Scientist: The target is PII uridylyl-transferase from Cyanophyceae: MNELYLNHPTFGLLYSLCQVDENQALFTTLYAQRLFFRVYFRPPDNSGDPAAMEELVFDPISRNEARQLIEEQMRLLRRAARQDELEQLQLIYKQTFS

The starting binder is an antibody Fv: VH: QVQLQESGPGLVKPSETLSLTCTVSGFSLFLYSWHWVRQAPGKGLEWLGVISNSGSTTYNTPFTSRLTISVDTSKNQFSLKLSSVTAADTAVYYCAREFIGYFSQWGQGTLVTVSS VL: EIVLTQSPDFQSVTPKEKVTITCRASQSIGISLHWYQQKPDQSPKLLIKHTTTLQSGIPSRFSGSGSGTDFTLTINSLEAEDAATYYCQQHENSPATFGQGTKLEIK

The predicted pose of the binder on its target:
């Protein structure tokens, strides 16, 4: 299980911050200038080709949007009483946005 | 998306060890927990246990002495070993991914029959 | 251990009618109750997560409600394809547990 890091074709190594839903995750660069990406698979085109592959998408988002996504996840974890996961995400939030 | 596939022997002799592997493919974040759930023929779902990305495990009480769940991150796999099986362990075995308390993705399931 | 008790165990229903399935938890689980549909020889399929949130791709005739210990899955205007066994599930506390299941058949 090795999707903690991804290679972006332009920006190099990205580091995962959290899952934002079952199919999307938030990643950031390791550089001093932090960039943020929502990462997911795009469904294959409607070409009718059964061999068509899912495409990995790196959707750039703003720092404020990334902050909001993590804050939304923390609220969900709190409502769901997922204390250990919440504490882990709070550390990631503090390290990323402080 | 994430795809899960169970594999292993479909027939196991009584008193032996049932061994299954779940292969995870597609995009996945390994910050989540990975589960085994089983279903005896005609019966309901029974949770067996979980392994986290850190390797921490929790097993359902009836299985604590017989169950081992492990992960091999280099192969994108996690595994189940259930020792000392009897006919009562005959079931369809599912692997599943948890996201915030619910199982969003399930393998197709594999039937394991315990018989001489 | 949190025991989830579903009601009814079995129900035979007429198409286009409203169906209600209940799930009662032995202690409060807040909103941490999830619903699955399972057809013969298939894996369980997530319908509703965290009590009320409909999973992507699930028809809007499915809905969920409740909190604490008492939860309900509702199917408005039942369709023939909804004949299946339904399970509630929690993992607010370990071990994760499932209800015993509710089998729906179409008259």
């Amino acid at each position: 299980m090795n999707e903690l890091y991804l290679n972006h074709p332009t920006f190099g190594l990205l580091y995962s911050l959290c899952q934002v839903d079952e199919n999307q995750a938030l990643f950031t660069t390791l550089y001093a200038q932090r960039l943020f990406f929502r990462v997911y698979f795009r469904p294959p085109d409607n070409s009718g080709d059964p061999a068509a592959m899912e495409e990995l998408v790196f959707d750039p988002i703003s720092r404020n949007e990334a902050r909001q996504l993590i804050e939304e996840q923390m609220r969900l974890l709190r409502r769901a009483a997922r204390q250990d996961e919440l504490e882990q995400l709070q550390l990631i939030y503090k390290q990323t946005f402080s | 998306q994430v795809q899960l596939q169970e594999s292993g022997p479909g027939l196991v002799k009584p008193s032996e060890t049932l061994s299954l592997t779940c292969t995870v493919s597609g995009f996945s974040l390994f910050l989540y927990s990975w589960h085994w759930v089983r279903q005896a023929p005609g019966k309901g779902l029974e949770w067996l246990g979980v392994i986290s990305n850190s390797g921490s495990t929790t097993y359902n009480t009836p299985f604590t002495s017989r169950l081992t769940i492990s992960v091999d991150t280099s192969k994108n796999q996690f595994s189940l070993k259930l020792s000392s099986v009897t006919a009562a362990d005959t079931a369809v075995y599912y692997c599943a991914r948890e996201f915030i308390g619910y199982f969003s993705q399930w393998g197709q399931g594999t039937l394991v029959t315990v018989s001489s | 251990e949190i025991v989830l008790t579903q009601s009814p165990d079995f129900q035979s229903v007429t198409p286009k009618e409203k169906v209600t399935i209940t799930c009662r938890a032995s202690q409060s689980i807040g909103i941490s109750l999830h619903w699955y549909q399972q057809k013969p020889d298939q894996s369980p399929k997530l319908l509703i997560k965290h009590t009320t949130t409909l999973q992507s791709g699930i028809p809007s005739r499915f809905s969920g409600s409740g909190s604490g210990t008492d939860f309900t899955l509702t199917i408005n205007s039942l369709e023939a394809e909804d004949a299946a066994t339904y399970y509630c599930q929690q993992h607010e506390n370990s071990p994760a547990t499932f209800g015993q299941g509710t089998k729906l058949e179409i008259k």

Where do they meet?

Colleague: Every structure and binding outcome here is a computational prediction, not a measurement. HC and LC mark the antibody's heavy and light chains, each numbered sequentially. HC CDR1 lies across target strands bearing Q19, F27, F41 and L56. HC CDR3 reaches target loop residues E22 and R82 and helix residues L76 and L77, while LC CDR1 and CDR3 meet the end of that helix, from target R79 to R82.

Scientist: HC S28, in CDR1, just brushes target E3. How would you characterise the impact of HC S28H on the bound state?

Colleague: Its predicted stability is about the same. The histidine rests against target F41, but the pose shifts and HC Q1 loses a backbone hydrogen bond to target E54. Gain and loss may cancel, and serine stays.

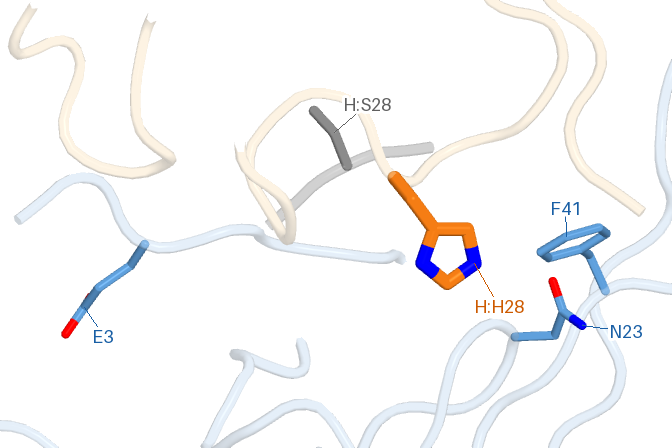
HC S28H is shown near target E3, N23 and F41, with the old side chain gray, the new one orange and target residues blue. Dashes in these pictures mark polar contacts in a single prediction; only those that persist from model to model count as bonds in the text.

Scientist: HC E98, in CDR3, forms a salt bridge with target R82. Is the antibody a worse binder after HC E98I?

Colleague: Yes, it is predicted to bind worse. The variant cannot be placed reliably on the target, so its contacts are unknown. Isoleucine cannot pair with arginine's positive charge, which is the likely cost. Glutamate stays.

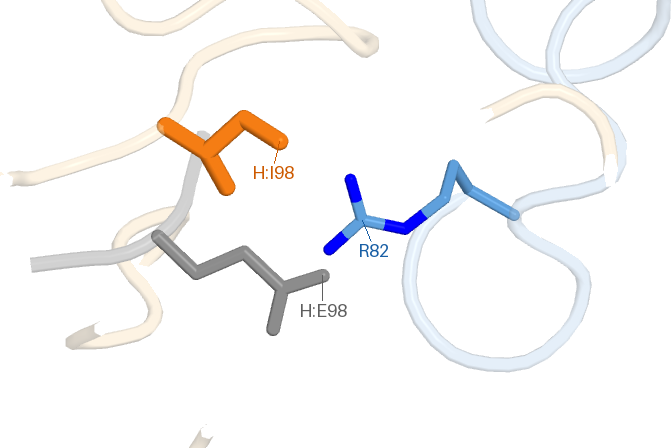
HC E98I is shown with target R82.

Scientist: Next door, HC F99 lies against target Q19, D21 and E22. Will HC F99Y let the binder engage the target more strongly?

Colleague: Yes, more strongly, by prediction. The ring keeps those contacts, and tyrosine adds hydrogen bonds to target Q73 and the target D21 backbone. A hydroxyl plausibly suits these polar surroundings, though other contacts change too: LC Q55 gains a hydrogen bond to target E22, and HC Y32 loses one to target Q19. This becomes the best design so far.

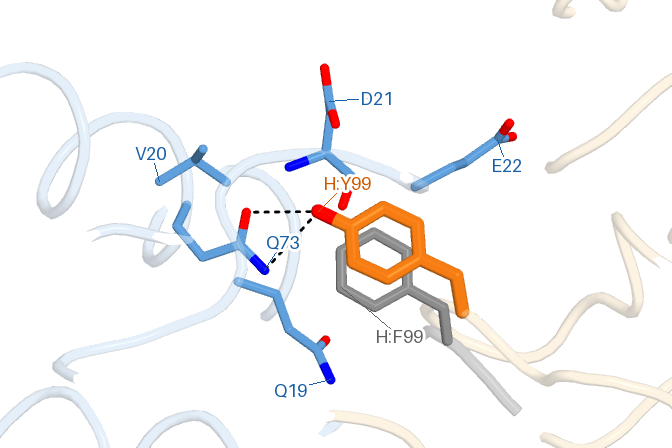
HC F99Y is shown with target Q19, D21, E22 and Q73.

Scientist: LC I31, in CDR1, leans on target R79. Any binding penalty from LC I31Q?

Colleague: None is predicted, and no bonus either. Glutamine finds no lasting partner, and HC Y99 loses its bond to the target D21 backbone. Those contacts seem to matter little in this design. Isoleucine stays.

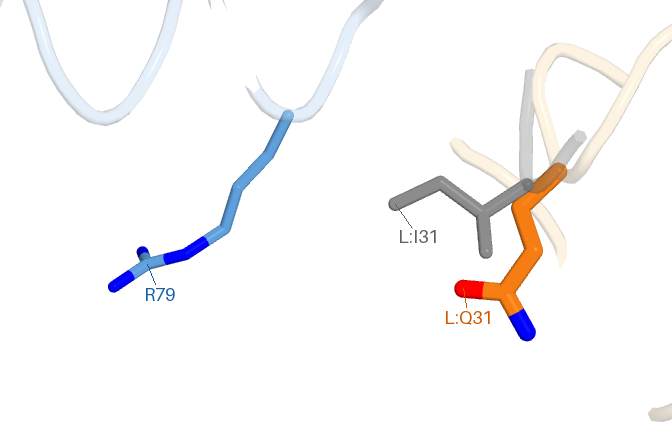
LC I31Q is shown with target R79.

Scientist: In the best design so far, HC S28 touches target L4. What does HC S28R do to the bound state?

Colleague: Its computed stability hardly changes. Arginine forms a salt bridge with target E54, but the pose moves, and target E22 loses its bonds to HC R97, LC K49 and LC Q55. The new charge pair probably just offsets those losses, so it is not kept.

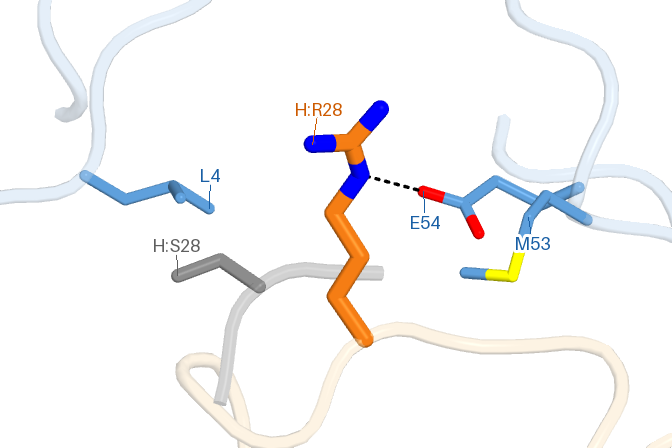
HC S28R is shown with target L4, M53 and E54.

Scientist: HC L31, in CDR1, touches target Q19 and hydrogen-bonds to it through the backbone. Does HC L31T bind worse than the best design so far?

Colleague: No, it is expected to bind about the same. Threonine only grazes target M1 and Q19. In the shifted pose, however, HC F27 meets target L6, HC F30 meets target Q19 and LC H50 meets target L76, which may compensate. Leucine stays.

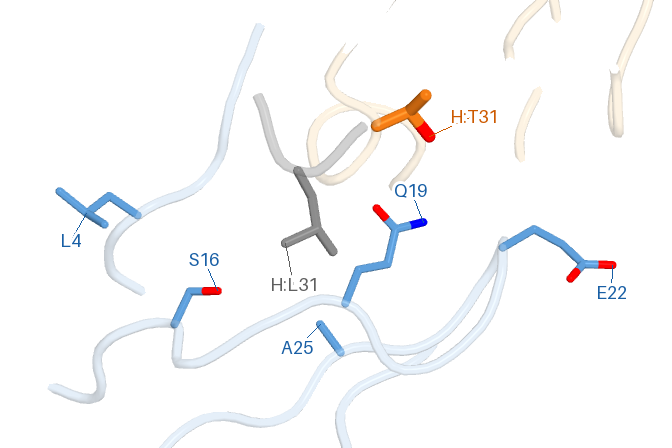
HC L31T is shown with target L4, S16, Q19, E22 and A25.

Scientist: LC H91, in CDR3, makes a backbone hydrogen bond to target R82. Will LC H91Y strengthen engagement?

Colleague: Yes, the modelled binding is stronger, and the substitution is carried forward. Tyrosine makes the same backbone bond and nothing new, so the contacts do not explain the gain.

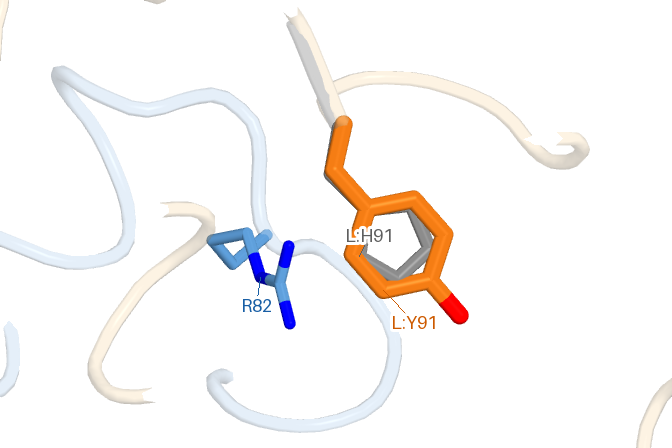
LC H91Y is shown with target R82, with the old binder laid onto the new pose.

Scientist: Its neighbour LC E92 sits against target A81. Is there a binding penalty from LC E92T?

Colleague: None; it's a predicted bonus. Threonine only skims target A80, A81 and R82, and the antibody settles differently. HC G26 and HC Y32 gain hydrogen bonds to target E54 and N23 respectively, and HC S54 reaches target N2, while HC F27 leaves target L4 and L56. A shorter, uncharged side chain may allow a better overall fit. This is now the best design so far.

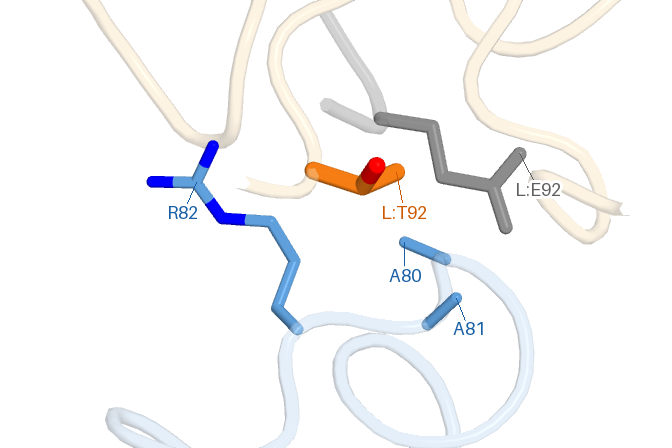
LC E92T is shown with target A80, A81 and R82.

Scientist: LC S32, in CDR1, touches target A80 and hydrogen-bonds to its backbone. How does LC S32N affect the bound state?

Colleague: It is predicted to be stabilised. Asparagine keeps both interactions, and its longer amide may suit the exposed backbone at the helix end. The gain could also arise farther away: HC L31 regains its backbone bond to target Q19 and touches target F27, although HC G26 and HC S28 lose bonds to target E54. Asparagine is carried forward.

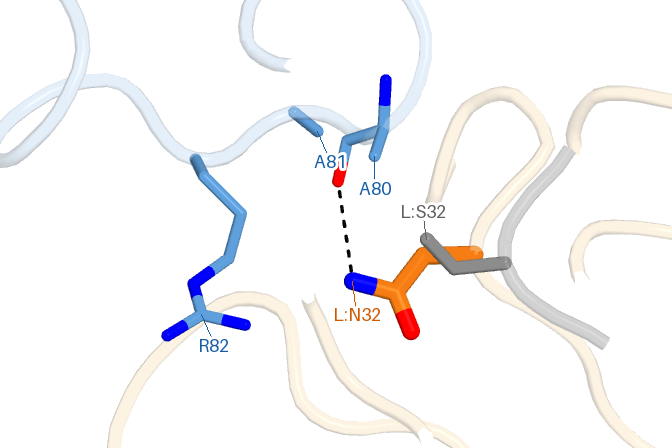
LC S32N is shown with target A80, A81 and R82.

Scientist: LC I31 now nestles against target R79 and A80, with a backbone-to-backbone hydrogen bond to that arginine. Is the binder worse after LC I31W?

Colleague: Yes, its predicted binding is worse. Tryptophan spreads over target L76, R79 and A80, but the backbone bond is gone, as are the links from HC L31 to target Q19 and from HC S54 to target N2. The large ring may hold the loop's backbone away from the helix. Isoleucine stays.

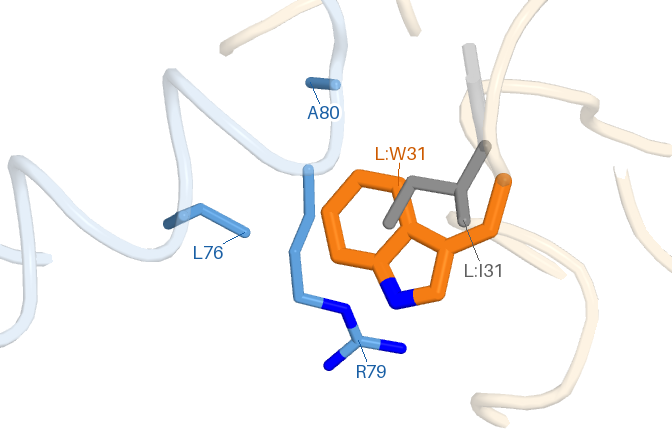
LC I31W is shown with target L76, R79 and A80.

Scientist: LC T92 now rests on target A81. Will LC T92M let the antibody hold the target more strongly?

Colleague: No, less strongly, according to the prediction. Methionine makes only glancing contact with target A81. HC R97 loses a salt bridge to target E22 and HC S54 leaves target N2, although LC Q55 gains a bond to target E22. A long, flexible side chain seems to fit poorly here, so threonine stays.

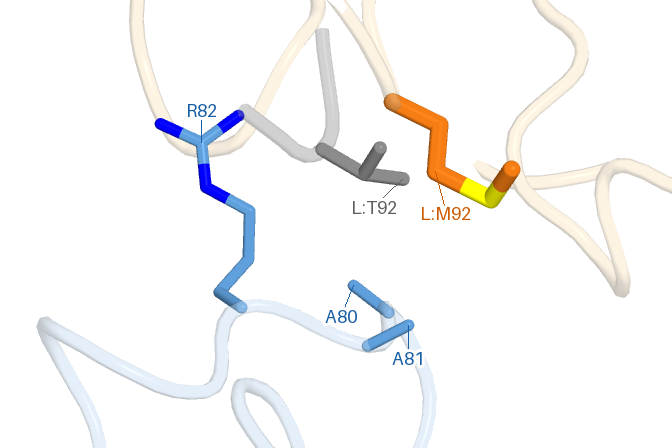
LC T92M is shown with target A80, A81 and R82.

Scientist: At that same contact with target A81, any penalty from LC T92V?

Colleague: Yes, a predicted penalty. Valine scarcely reaches target A81, while HC F30 parts from target L4 and HC S54 from target N2. Valine is about threonine's size, with a methyl replacing the hydroxyl, so polarity may matter, even though threonine shows no hydrogen bond to the target. The substitution is not kept.

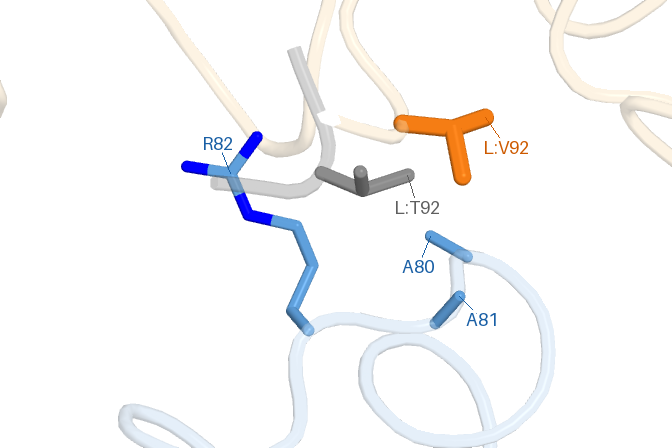
LC T92V is shown with target A80, A81 and R82.

Scientist: Return to LC I31, against target R79 and A80. How would you describe the effect of LC I31T on the bound state?

Colleague: The modelled complex is destabilised. Threonine holds no persistent contact, and a new bond from LC N32 to the target R79 backbone apparently does not make up for that. Isoleucine stays. Glutamine's tolerance here belongs to an earlier design, in which isoleucine has less contact to lose.

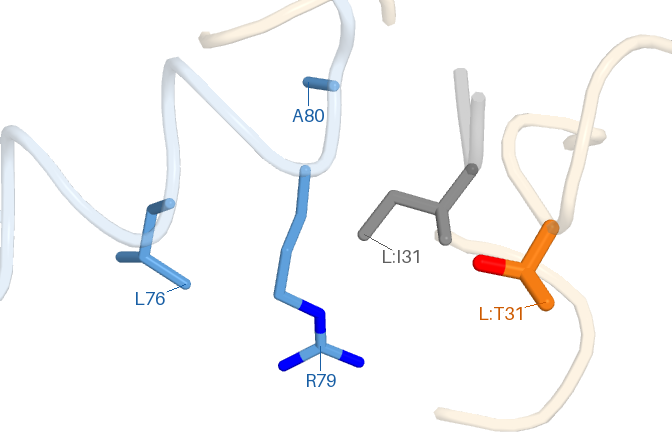
LC I31T is shown with target L76, R79 and A80.

Scientist: LC I29, also in CDR1, only grazes target R79, A80 and A81. Is the LC I29Y variant a worse binder than the best design so far?

Colleague: Yes, it is computed to bind worse. Tyrosine just brushes target A81, and HC contacts with target N2 and L4 are lost. This position often supports the loop from within, so a bulky ring might distort it, but the contacts do not establish that. Isoleucine stays.

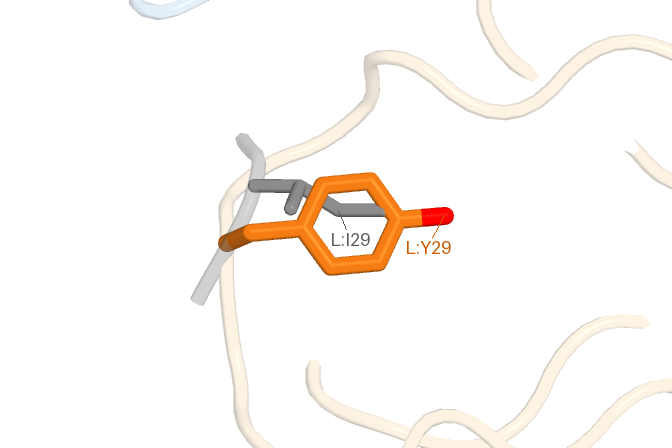
LC I29Y is shown with no target residue close enough to be drawn.

Scientist: HC F30, in CDR1, lies against target L4. Will HC F30Y make the engagement stronger?

Colleague: No, it is predicted to be about as strong, and phenylalanine stays. Tyrosine also touches target L4, so either ring seems adequate. HC L31 leaves target F27, and HC S54 leaves target N2. Since that last loss is tolerated here, it probably does not by itself explain the weaker variants that share it.

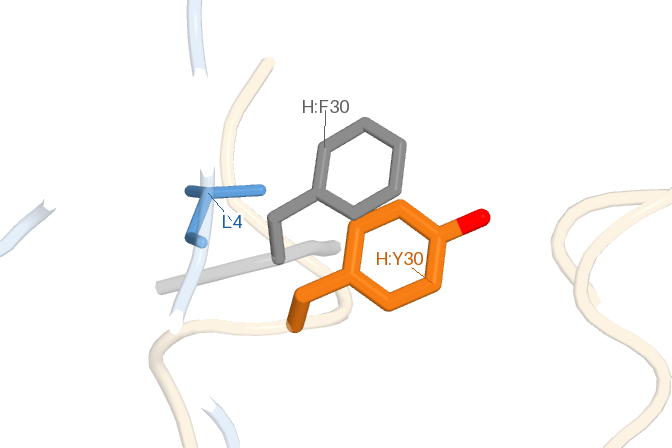
HC F30Y is shown with target L4.

Scientist: HC Y99 touches target Q19, D21 and E22 and hydrogen-bonds to target Q73. Any penalty from the reversal, HC Y99F?

Colleague: None is expected, and no bonus either. Phenylalanine keeps the ring contacts without the hydrogen bond. HC F27 gains target E54, and HC L31 trades several contacts for target F41. The hydroxyl's earlier advantage seems to depend on the surrounding design. Tyrosine stays.

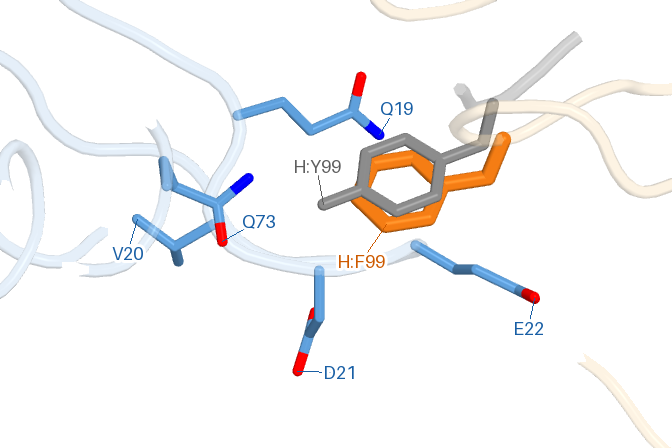
HC Y99F is shown with target Q19, D21, E22 and Q73.

Scientist: Which design is best overall?

Colleague: The one carrying HC F99Y with LC S32N, H91Y and E92T. Its predicted binding is far better than the start's, with moderate confidence in the modelled interface. Its sequence is: VH: QVQLQESGPGLVKPSETLSLTCTVSGFSLFLYSWHWVRQAPGKGLEWLGVISNSGSTTYNTPFTSRLTISVDTSKNQFSLKLSSVTAADTAVYYCAREYIGYFSQWGQGTLVTVSS VL: EIVLTQSPDFQSVTPKEKVTITCRASQSIGINLHWYQQKPDQSPKLLIKHTTTLQSGIPSRFSGSGSGTDFTLTINSLEAEDAATYYCQQYTNSPATFGQGTKLEIK

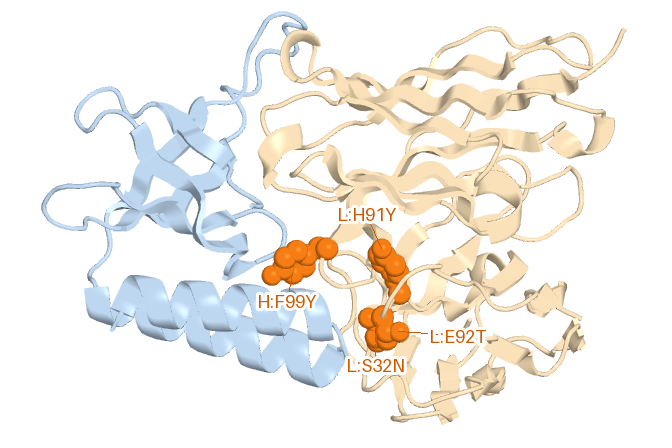
The whole final complex is shown with the target pale blue, the binder pale orange and side chains that differ from the start as orange spheres.

Scientist: What does this target want from a binder?

Colleague: The predictions favor an acid at HC 98 facing target R82, and an aromatic ring at HC 99 against target Q19, D21 and E22, with tyrosine at least as good as phenylalanine. The best model also surrounds target E22 with positive or hydrogen-bonding partners, including HC R97, HC Y102 and LC K49. Hydrophobic HC F27, F30 and L31 cover the target's strands, and HC I100 covers target L76 and L77.

Along target R79 to R82, the predictions favor isoleucine at LC 31, asparagine at LC 32, tyrosine at LC 91 and small, polar threonine at LC 92. New contacts from HC 28 bring no net gain. The predictions argue against replacing the HC 98 acid with a hydrophobic residue, putting tyrosine at LC 29, using tryptophan or threonine at LC 31, and making LC 92 hydrophobic.